Biochemist: The target is a bacterial LysR family transcriptional regulator: MELRHLKYFVTVAEELSFSRAAVRLDISQPTLSRQIKNLEDELNVVLFLRQSDGLILTEGGKFFLEQSKRYFTSQSCRRANPQGSLH
The starting nanobody, numbered sequentially, is: DVQLVESGGGSVQAGGSLRLSCAASGKTSIVLIMGWFRQAPGKEREGVAAGVVGESLTYYADSVKGRFTVSLDNAENTVYLQMNSLKPEDTALYYCAAARRTLRGILDPEDYDYWGQGTQVTVSS

Structure prediction before any mutation:
């Protein structure tokens, strides 16, 4: 599982739209859709559902969103202070 | 492959109740979504109720909300449909179906890869 797949997932989850998320990420919608499908297959879970009203997160999707956000917060803290840890 | 076997259909008077069951067997680990569909004579197959394996949220057609309850037993690979307050317009052949993901909608029959043979529900007035 790669960091870019987590970024793609978080962006779709925030937009609840593959087309809006693709614009925000500056990639094609088919590419984004394929990457999310590959992530769902790797995890063997359904992260998103389509309904007549649009796209929603599953319970598994909400849980994975929480884990993904915690990972990015941890990564941002490490990157923000790489030299500050060593003297 | 995945095999689906429905049971529990029958005839009841309007206002009555029935409980349908669907047992899944075979390669069930690839099944992440299960649902119930129905087809009345001369009509297209329509989604009734569905759920995601391992989740508590369930989804219903507007025509059955408050009367029907879908539930999934992950340990036995079985999905149930409790049908209460039945009406003559609920008369149909009821199908169990299974899928890995949705591309169109969770109650859209074109998203489902595996189908049972159906069980008849007849509601007389």
């Amino acid at each position: 599982m790669e960091l870019r797949h987590l970024k793609y997932f978080v962006t779709v989850a925030e937009e609840l739209s593959f087309s809006r998320a693709a614009v925000r990420l500056d990639i094609s919608q088919p590419t984004l859709s394929r990457q999310i499908k590959n992530l769902e297959d790797e995890l063997n879970v359904v992260l998103f559902l389509r309904q007549s009203d649009g796209l929603i997160l599953t319970e598994g999707g909400k849980f994975f969103l929480e884990q993904s956000k915690r990972y990015f917060t941890s990564q941002s803290c490490r990157r923000a202070n790489p030299q500050g840890s060593l003297h | 492959d995945v095999q689906l076997v429905e049971s529990g259909g029958g005839s009841v008077q309007a206002g009555g109740s029935l409980r349908l069951s669907c047992a899944a067997s075979g390669k069930t680990s690839i099944v992440l979504i299960m649902g119930w569909f129905r087809q009345a004579p001369g009509k297209e197959r329509e989604g009734v109720a569905a759920g995601v394996v391992g989740e508590s949220l369930t989804y219903y057609a507007d025509s059955v909300k408050g009367r029907f309850t879908v539930s999934l037993d992950n340990a036995e690979n079985t999905v149930y449909l409790q049908m209460n307050s039945l009406k003559p317009e609920d008369t149909a052949l009821y199908y169990c179906a299974a899928a890995r993901r949705t591309l169109r909608g969770i109650l859209d029959p074109e998203d489902y890869d595996y189908w049972g043979q159906g069980t008849q529900v007849t509601v007389s007035s």

Structural biologist: All structures and binding effects here are computed predictions, not measurements.

Biochemist: What do L57G and R101V do to the nanobody?

Structural biologist: They are expected to reduce affinity, and no reliable pose emerges. Binder Leu57 in CDR2 rests against target Glu59, while Arg101 in CDR3 forms salt bridges with target Glu40 and Asp41. Glycine offers little packing and valine cannot pair with acids, so either could contribute.

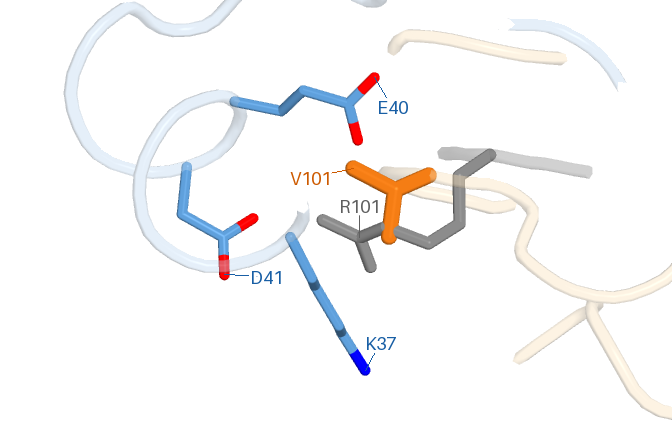
R101V beside target Lys37, Glu40 and Asp41, with the old side chain gray, the new one orange and target residues blue. Each close-up shows one of several predicted models, with close polar atoms joined by dashes; the text follows the consensus of the predictions, so the two can differ.

Biochemist: And L32R with Y59H?

Structural biologist: This mutant is expected to be a weaker binder, with uncertain placement. Binder Leu32 in CDR1 lies against target Asn44, Val45 and Val46, and Tyr59 in CDR2 against target Leu49, Gln51 and Ile56. More polar replacements may suit these partly hydrophobic patches less well.

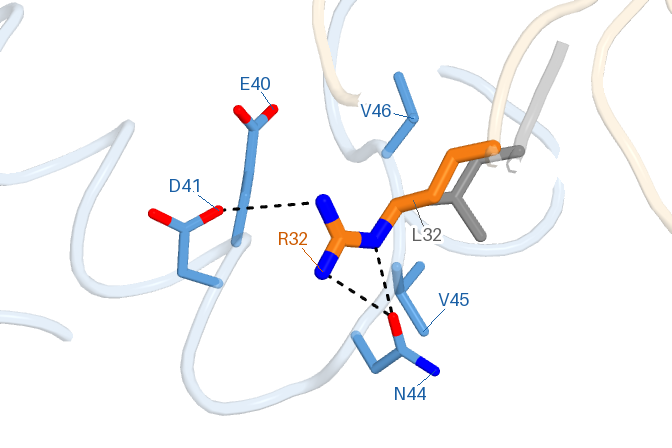
L32R near target Asn44, Val45 and Val46.

Biochemist: What about S29R and R101N?

Structural biologist: The pair is expected to enhance affinity and becomes the baseline. Binder Ser29 only grazes target Asn44, whereas Arg29 hydrogen-bonds to it through its own backbone. Asn101 gives up the salt bridges but hydrogen-bonds to target Lys37 and Asp41 and packs against Glu40. Removing a positive charge beside Lys37 plausibly helps, though neither edit is isolated.

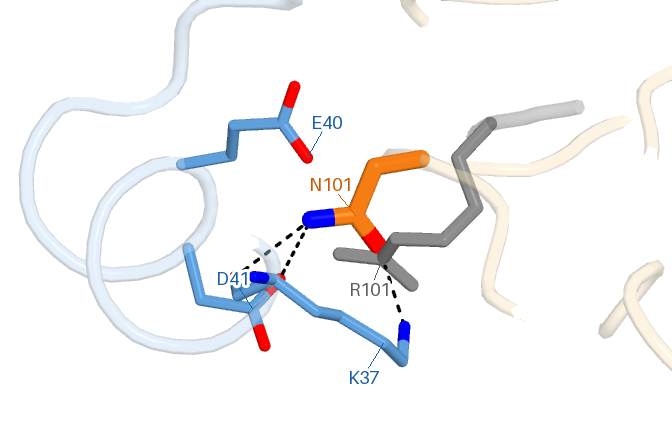
R101N among target Lys37, Glu40 and Asp41.

Biochemist: On that baseline, R100Y and T102A?

Structural biologist: Expect a much weaker binder. In CDR3, Arg100 hydrogen-bonds to target Asn44 and the backbone of Asp41, and the Thr102 backbone bonds to target Arg50. Tyrosine may fit that polar site poorly, but the mutant has no dependable pose to confirm it.

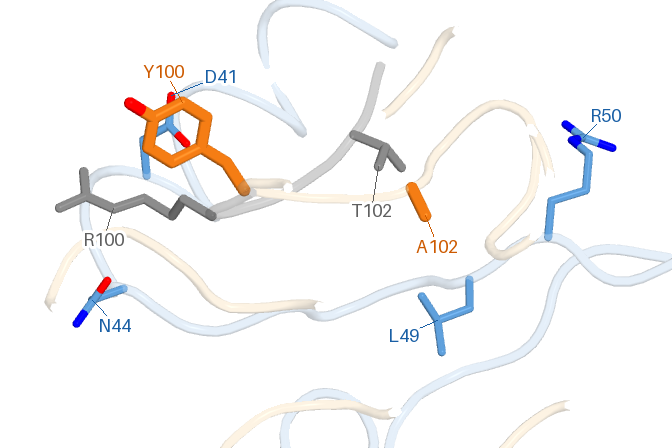
R100Y and T102A with target Asp41, Asn44, Leu49 and Arg50.

Biochemist: How do I30F and Y59R fare?

Structural biologist: They are expected to reduce affinity. Binder Phe30 packs on target Asn44, which Ile30 only brushes. Arg59 lies against target Leu49 and Gln51 but lacks the hydrogen bond Tyr59 makes to target Asp53, and binder Asn101 loses its packing on target Glu40. Those losses may outweigh the added contact.

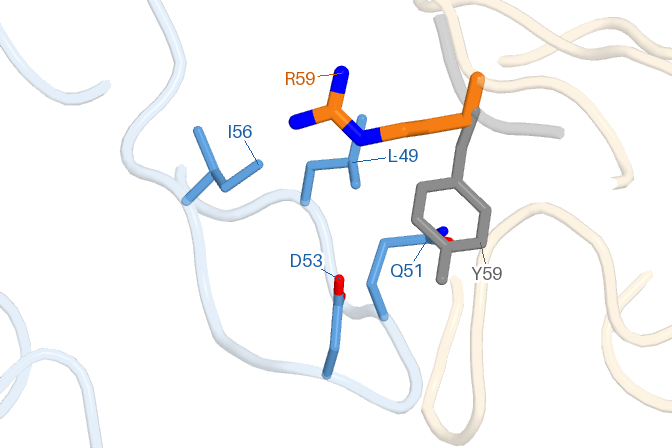
Y59R near target Leu49, Gln51, Asp53 and Ile56.

Biochemist: Next, R29S, E55N and L103D?

Structural biologist: Affinity is expected to fall sharply, with no trustworthy pose. Besides reverting position 29, this changes binder Glu55, which hydrogen-bonds to the backbone of target Glu59 and Gly60, and Leu103, which leans on target Ser33, Arg34 and Lys37. Asparagine has less reach, and aspartate puts charge where a hydrophobic side chain packs.

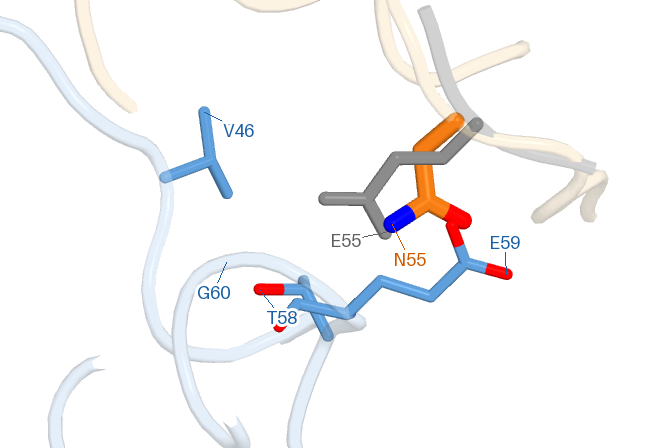
E55N, overlaid on the earlier design's pose, with target Thr58, Glu59 and Gly60.

Biochemist: What if R29S comes with L32K?

Structural biologist: A far weaker binder is expected, and its position is unresolved. Both binder residues meet target Asn44, so changing them together may unsettle CDR1. I cannot divide the blame.

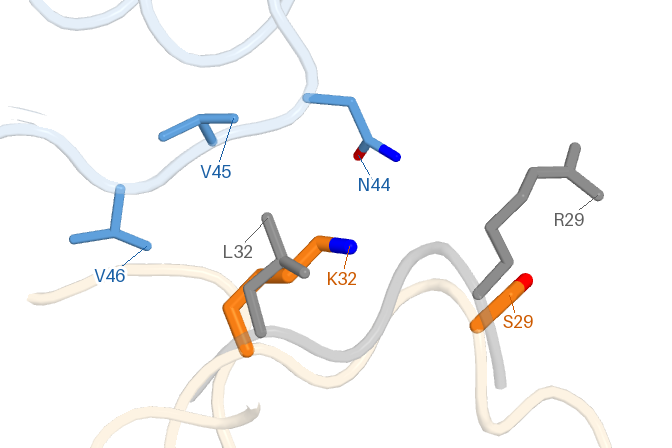
L32K and R29S beside target Asn44, Val45 and Val46.

Biochemist: And V52P with G105F?

Structural biologist: These are expected to reduce affinity greatly, leaving no credible pose. Binder Val52 sits against target Val46, while Gly105 skims target Arg50. Proline could distort CDR2, and phenylalanine could crowd the CDR3 turn.

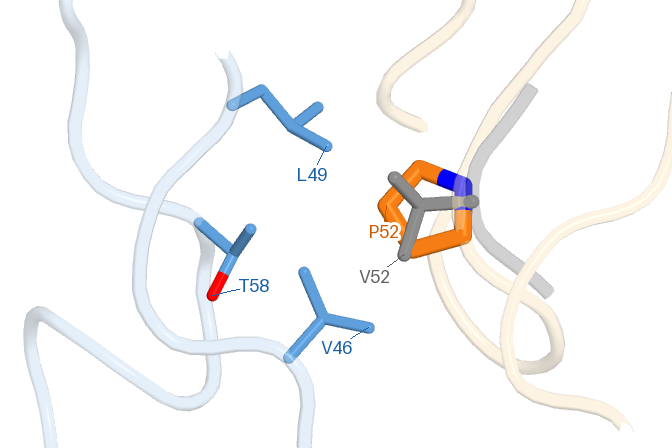
V52P near target Val46, Leu49 and Thr58.

Biochemist: What happens with S56N and L107Y?

Structural biologist: This mutant is expected to bind much more weakly, without a settled pose. Binder Ser56 hardly reaches target Glu59, and Leu107 has no consistent partner on the target, so the contacts don't explain it.

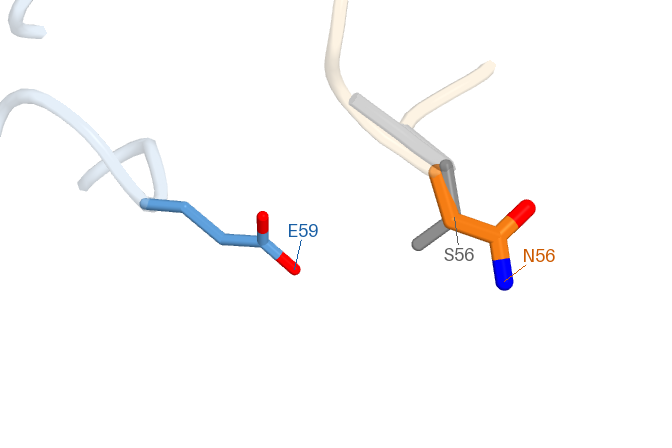
S56N, overlaid on the earlier design's pose, beside target Glu59.

Biochemist: How about L32K, V52L and T102G?

Structural biologist: The trio is expected to be a stronger binder, and all three carry forward. Binder Lys32 keeps packing on target Asn44 and Val46 and adds a hydrogen bond to the Asn44 backbone. The longer Leu52 reaches target Thr58 as well as Val46. Gly102 bonds backbone to backbone with target Arg50, and its flexibility may be what lets binder Leu103 settle against target Phe18, Ile36 and Phe48. Some contacts go, including binder Arg100's bond to target Asn44. Lysine at 32 can evidently be accommodated, here with Arg29 retained.

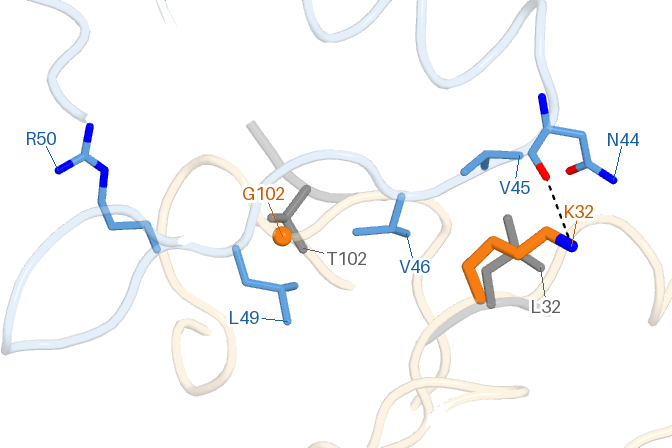
L32K and T102G with target Asn44, Val46, Leu49 and Arg50.

Biochemist: From there, R29G, K32R and L103R?

Structural biologist: They are expected to reduce affinity steeply, and no firm pose remains. Both CDR1 edits alter partners of target Asn44. Binder Arg103 would also bring charge into the hydrophobic patch of target Phe18, Ile36 and Phe48, beside positive Lys37, which is probably costly.

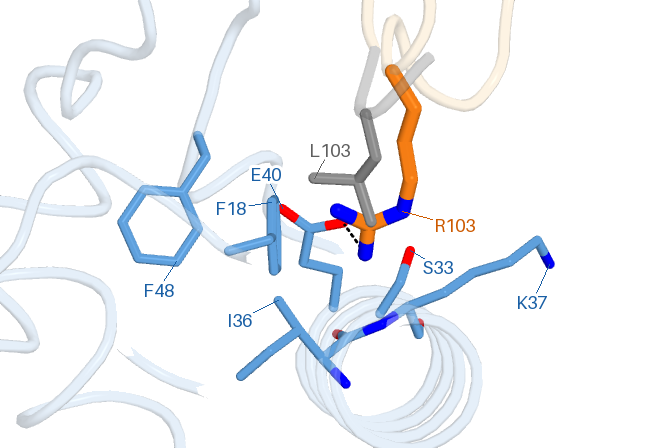
L103R among target Phe18, Ile36, Lys37 and Phe48.

Biochemist: And I30L, R104A and G105E?

Structural biologist: The expectation is a much weaker binder, with no clear placement. Binder Ile30 makes only glancing contact with target Asn44, as do Arg104 and Gly105 with target Arg50. Direct contacts explain little, though losing glycine might reshape CDR3.

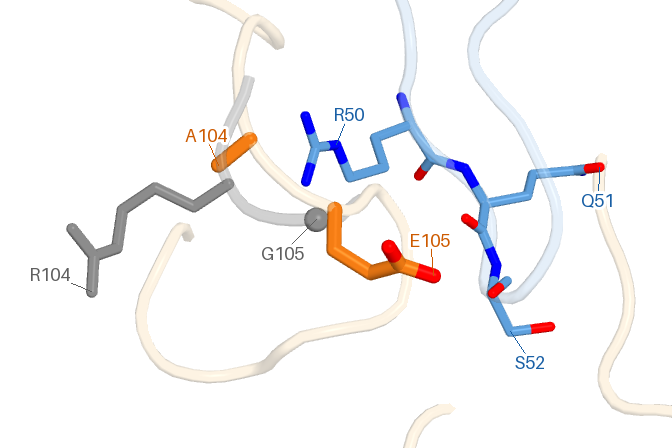
G105E and R104A near target Arg50, Gln51 and Ser52.

Biochemist: What do R100L and R104S give?

Structural biologist: A large drop in affinity is expected, with the pose undetermined. Binder Arg100 now forms a salt bridge with target Asp41, and leucine offers that acid no polar partner. Arg104, though peripheral, might also matter.

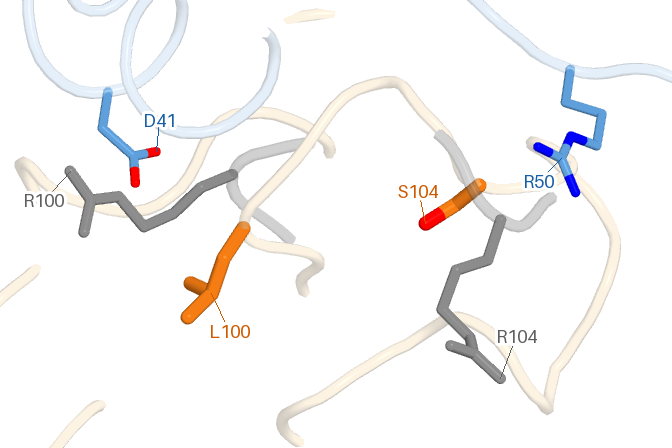
R100L and R104S with target Asp41 and Arg50.

Biochemist: Then R29S, L52V and G102I?

Structural biologist: This is expected to be a far weaker binder, lacking a convincing pose. The reversions may forfeit the contacts with target Asn44 and Thr58, while bulky, branched isoleucine may strain the binder backbone that pairs with target Arg50.

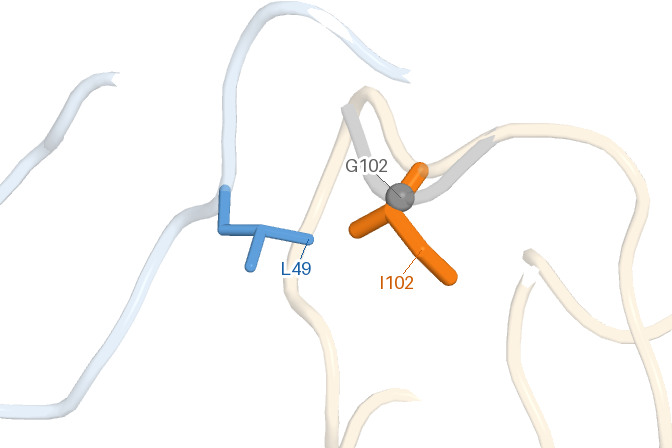
G102I beside target Leu49.

Biochemist: What about K32L and G105Y?

Structural biologist: They are expected to reduce affinity markedly, and the placement is unreliable. Leucine cannot supply binder Lys32's hydrogen bond to target Asn44. Earlier designs accommodate Leu32, however, so I suspect the ring replacing Gly105 too.

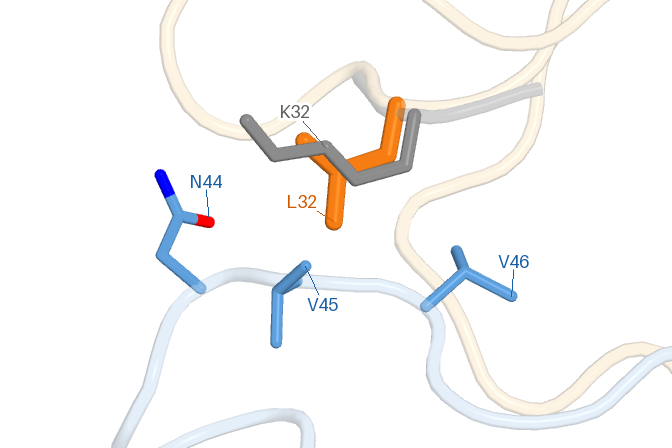
K32L near target Asn44, Val45 and Val46.

Biochemist: And L57Y with R100Q?

Structural biologist: Together they are expected to enhance affinity and become the baseline. Binder Leu57 touches target Thr58, whereas Tyr57 spreads across target Leu49, Gln51 and Ile56 and hydrogen-bonds to Gln51, suiting a ring with a polar tip. Binder Tyr59 gains hydrogen bonds to target Ser52. Gln100 only brushes target Asp41 and Val46, so the salt bridge appears dispensable here. The contacts point toward Tyr57, but its effect is not isolated.

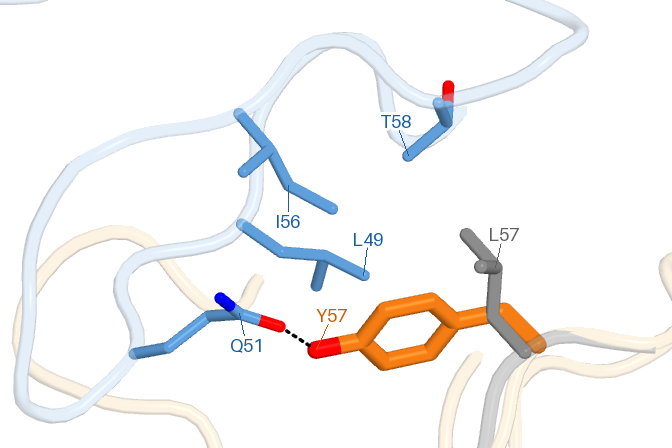
L57Y with target Leu49, Gln51, Ile56 and Thr58.

Biochemist: Which design comes out best overall?

Structural biologist: That last mutant, carrying S29R, L32K, V52L, L57Y, R100Q, R101N and T102G. It has a confidently modelled interface and is expected to be a far stronger binder than the start: DVQLVESGGGSVQAGGSLRLSCAASGKTRIVKIMGWFRQAPGKEREGVAAGLVGESYTYYADSVKGRFTVSLDNAENTVYLQMNSLKPEDTALYYCAAAQNGLRGILDPEDYDYWGQGTQVTVSS

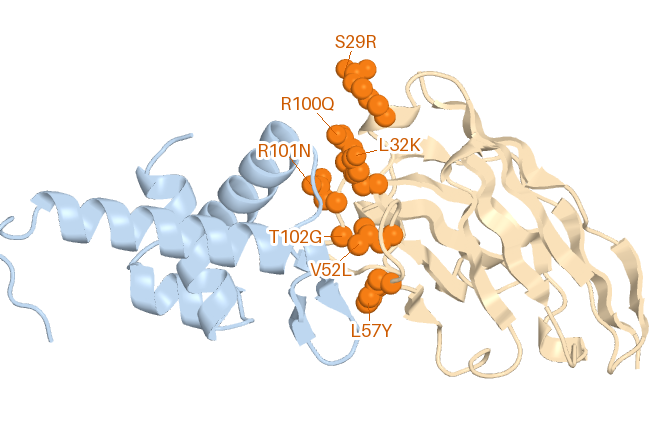
The final complex, with the target pale blue, the binder pale orange and side chains that differ from the start as orange spheres.

Biochemist: So what does this target want from a binder?

Structural biologist: The predictions favor hydrophobic packing edged by hydrogen bonds. In CDR3, they favor backbone pairing from Gly102 and Ile106 to target Arg50, Leu103 against target Phe18, Ile36 and Phe48, and neutral, polar Asn101 beside target Lys37, Glu40 and Asp41. In CDR1, Arg29 and Lys32 engage target Asn44, while Ile33 covers target Val46 and Leu49. In CDR2, they favor Leu52 on target Val46 and Thr58, Glu55 bonding to the target backbone at Glu59 and Gly60, and tyrosines at 57 and 59 around target Gln51.

They disfavor charge at binder position 103, leucine or tyrosine at 100, proline at 52, and replacing Tyr59, Arg104, Gly105 or, once installed, Arg29. Since every mutant combines edits, these preferences remain inferences.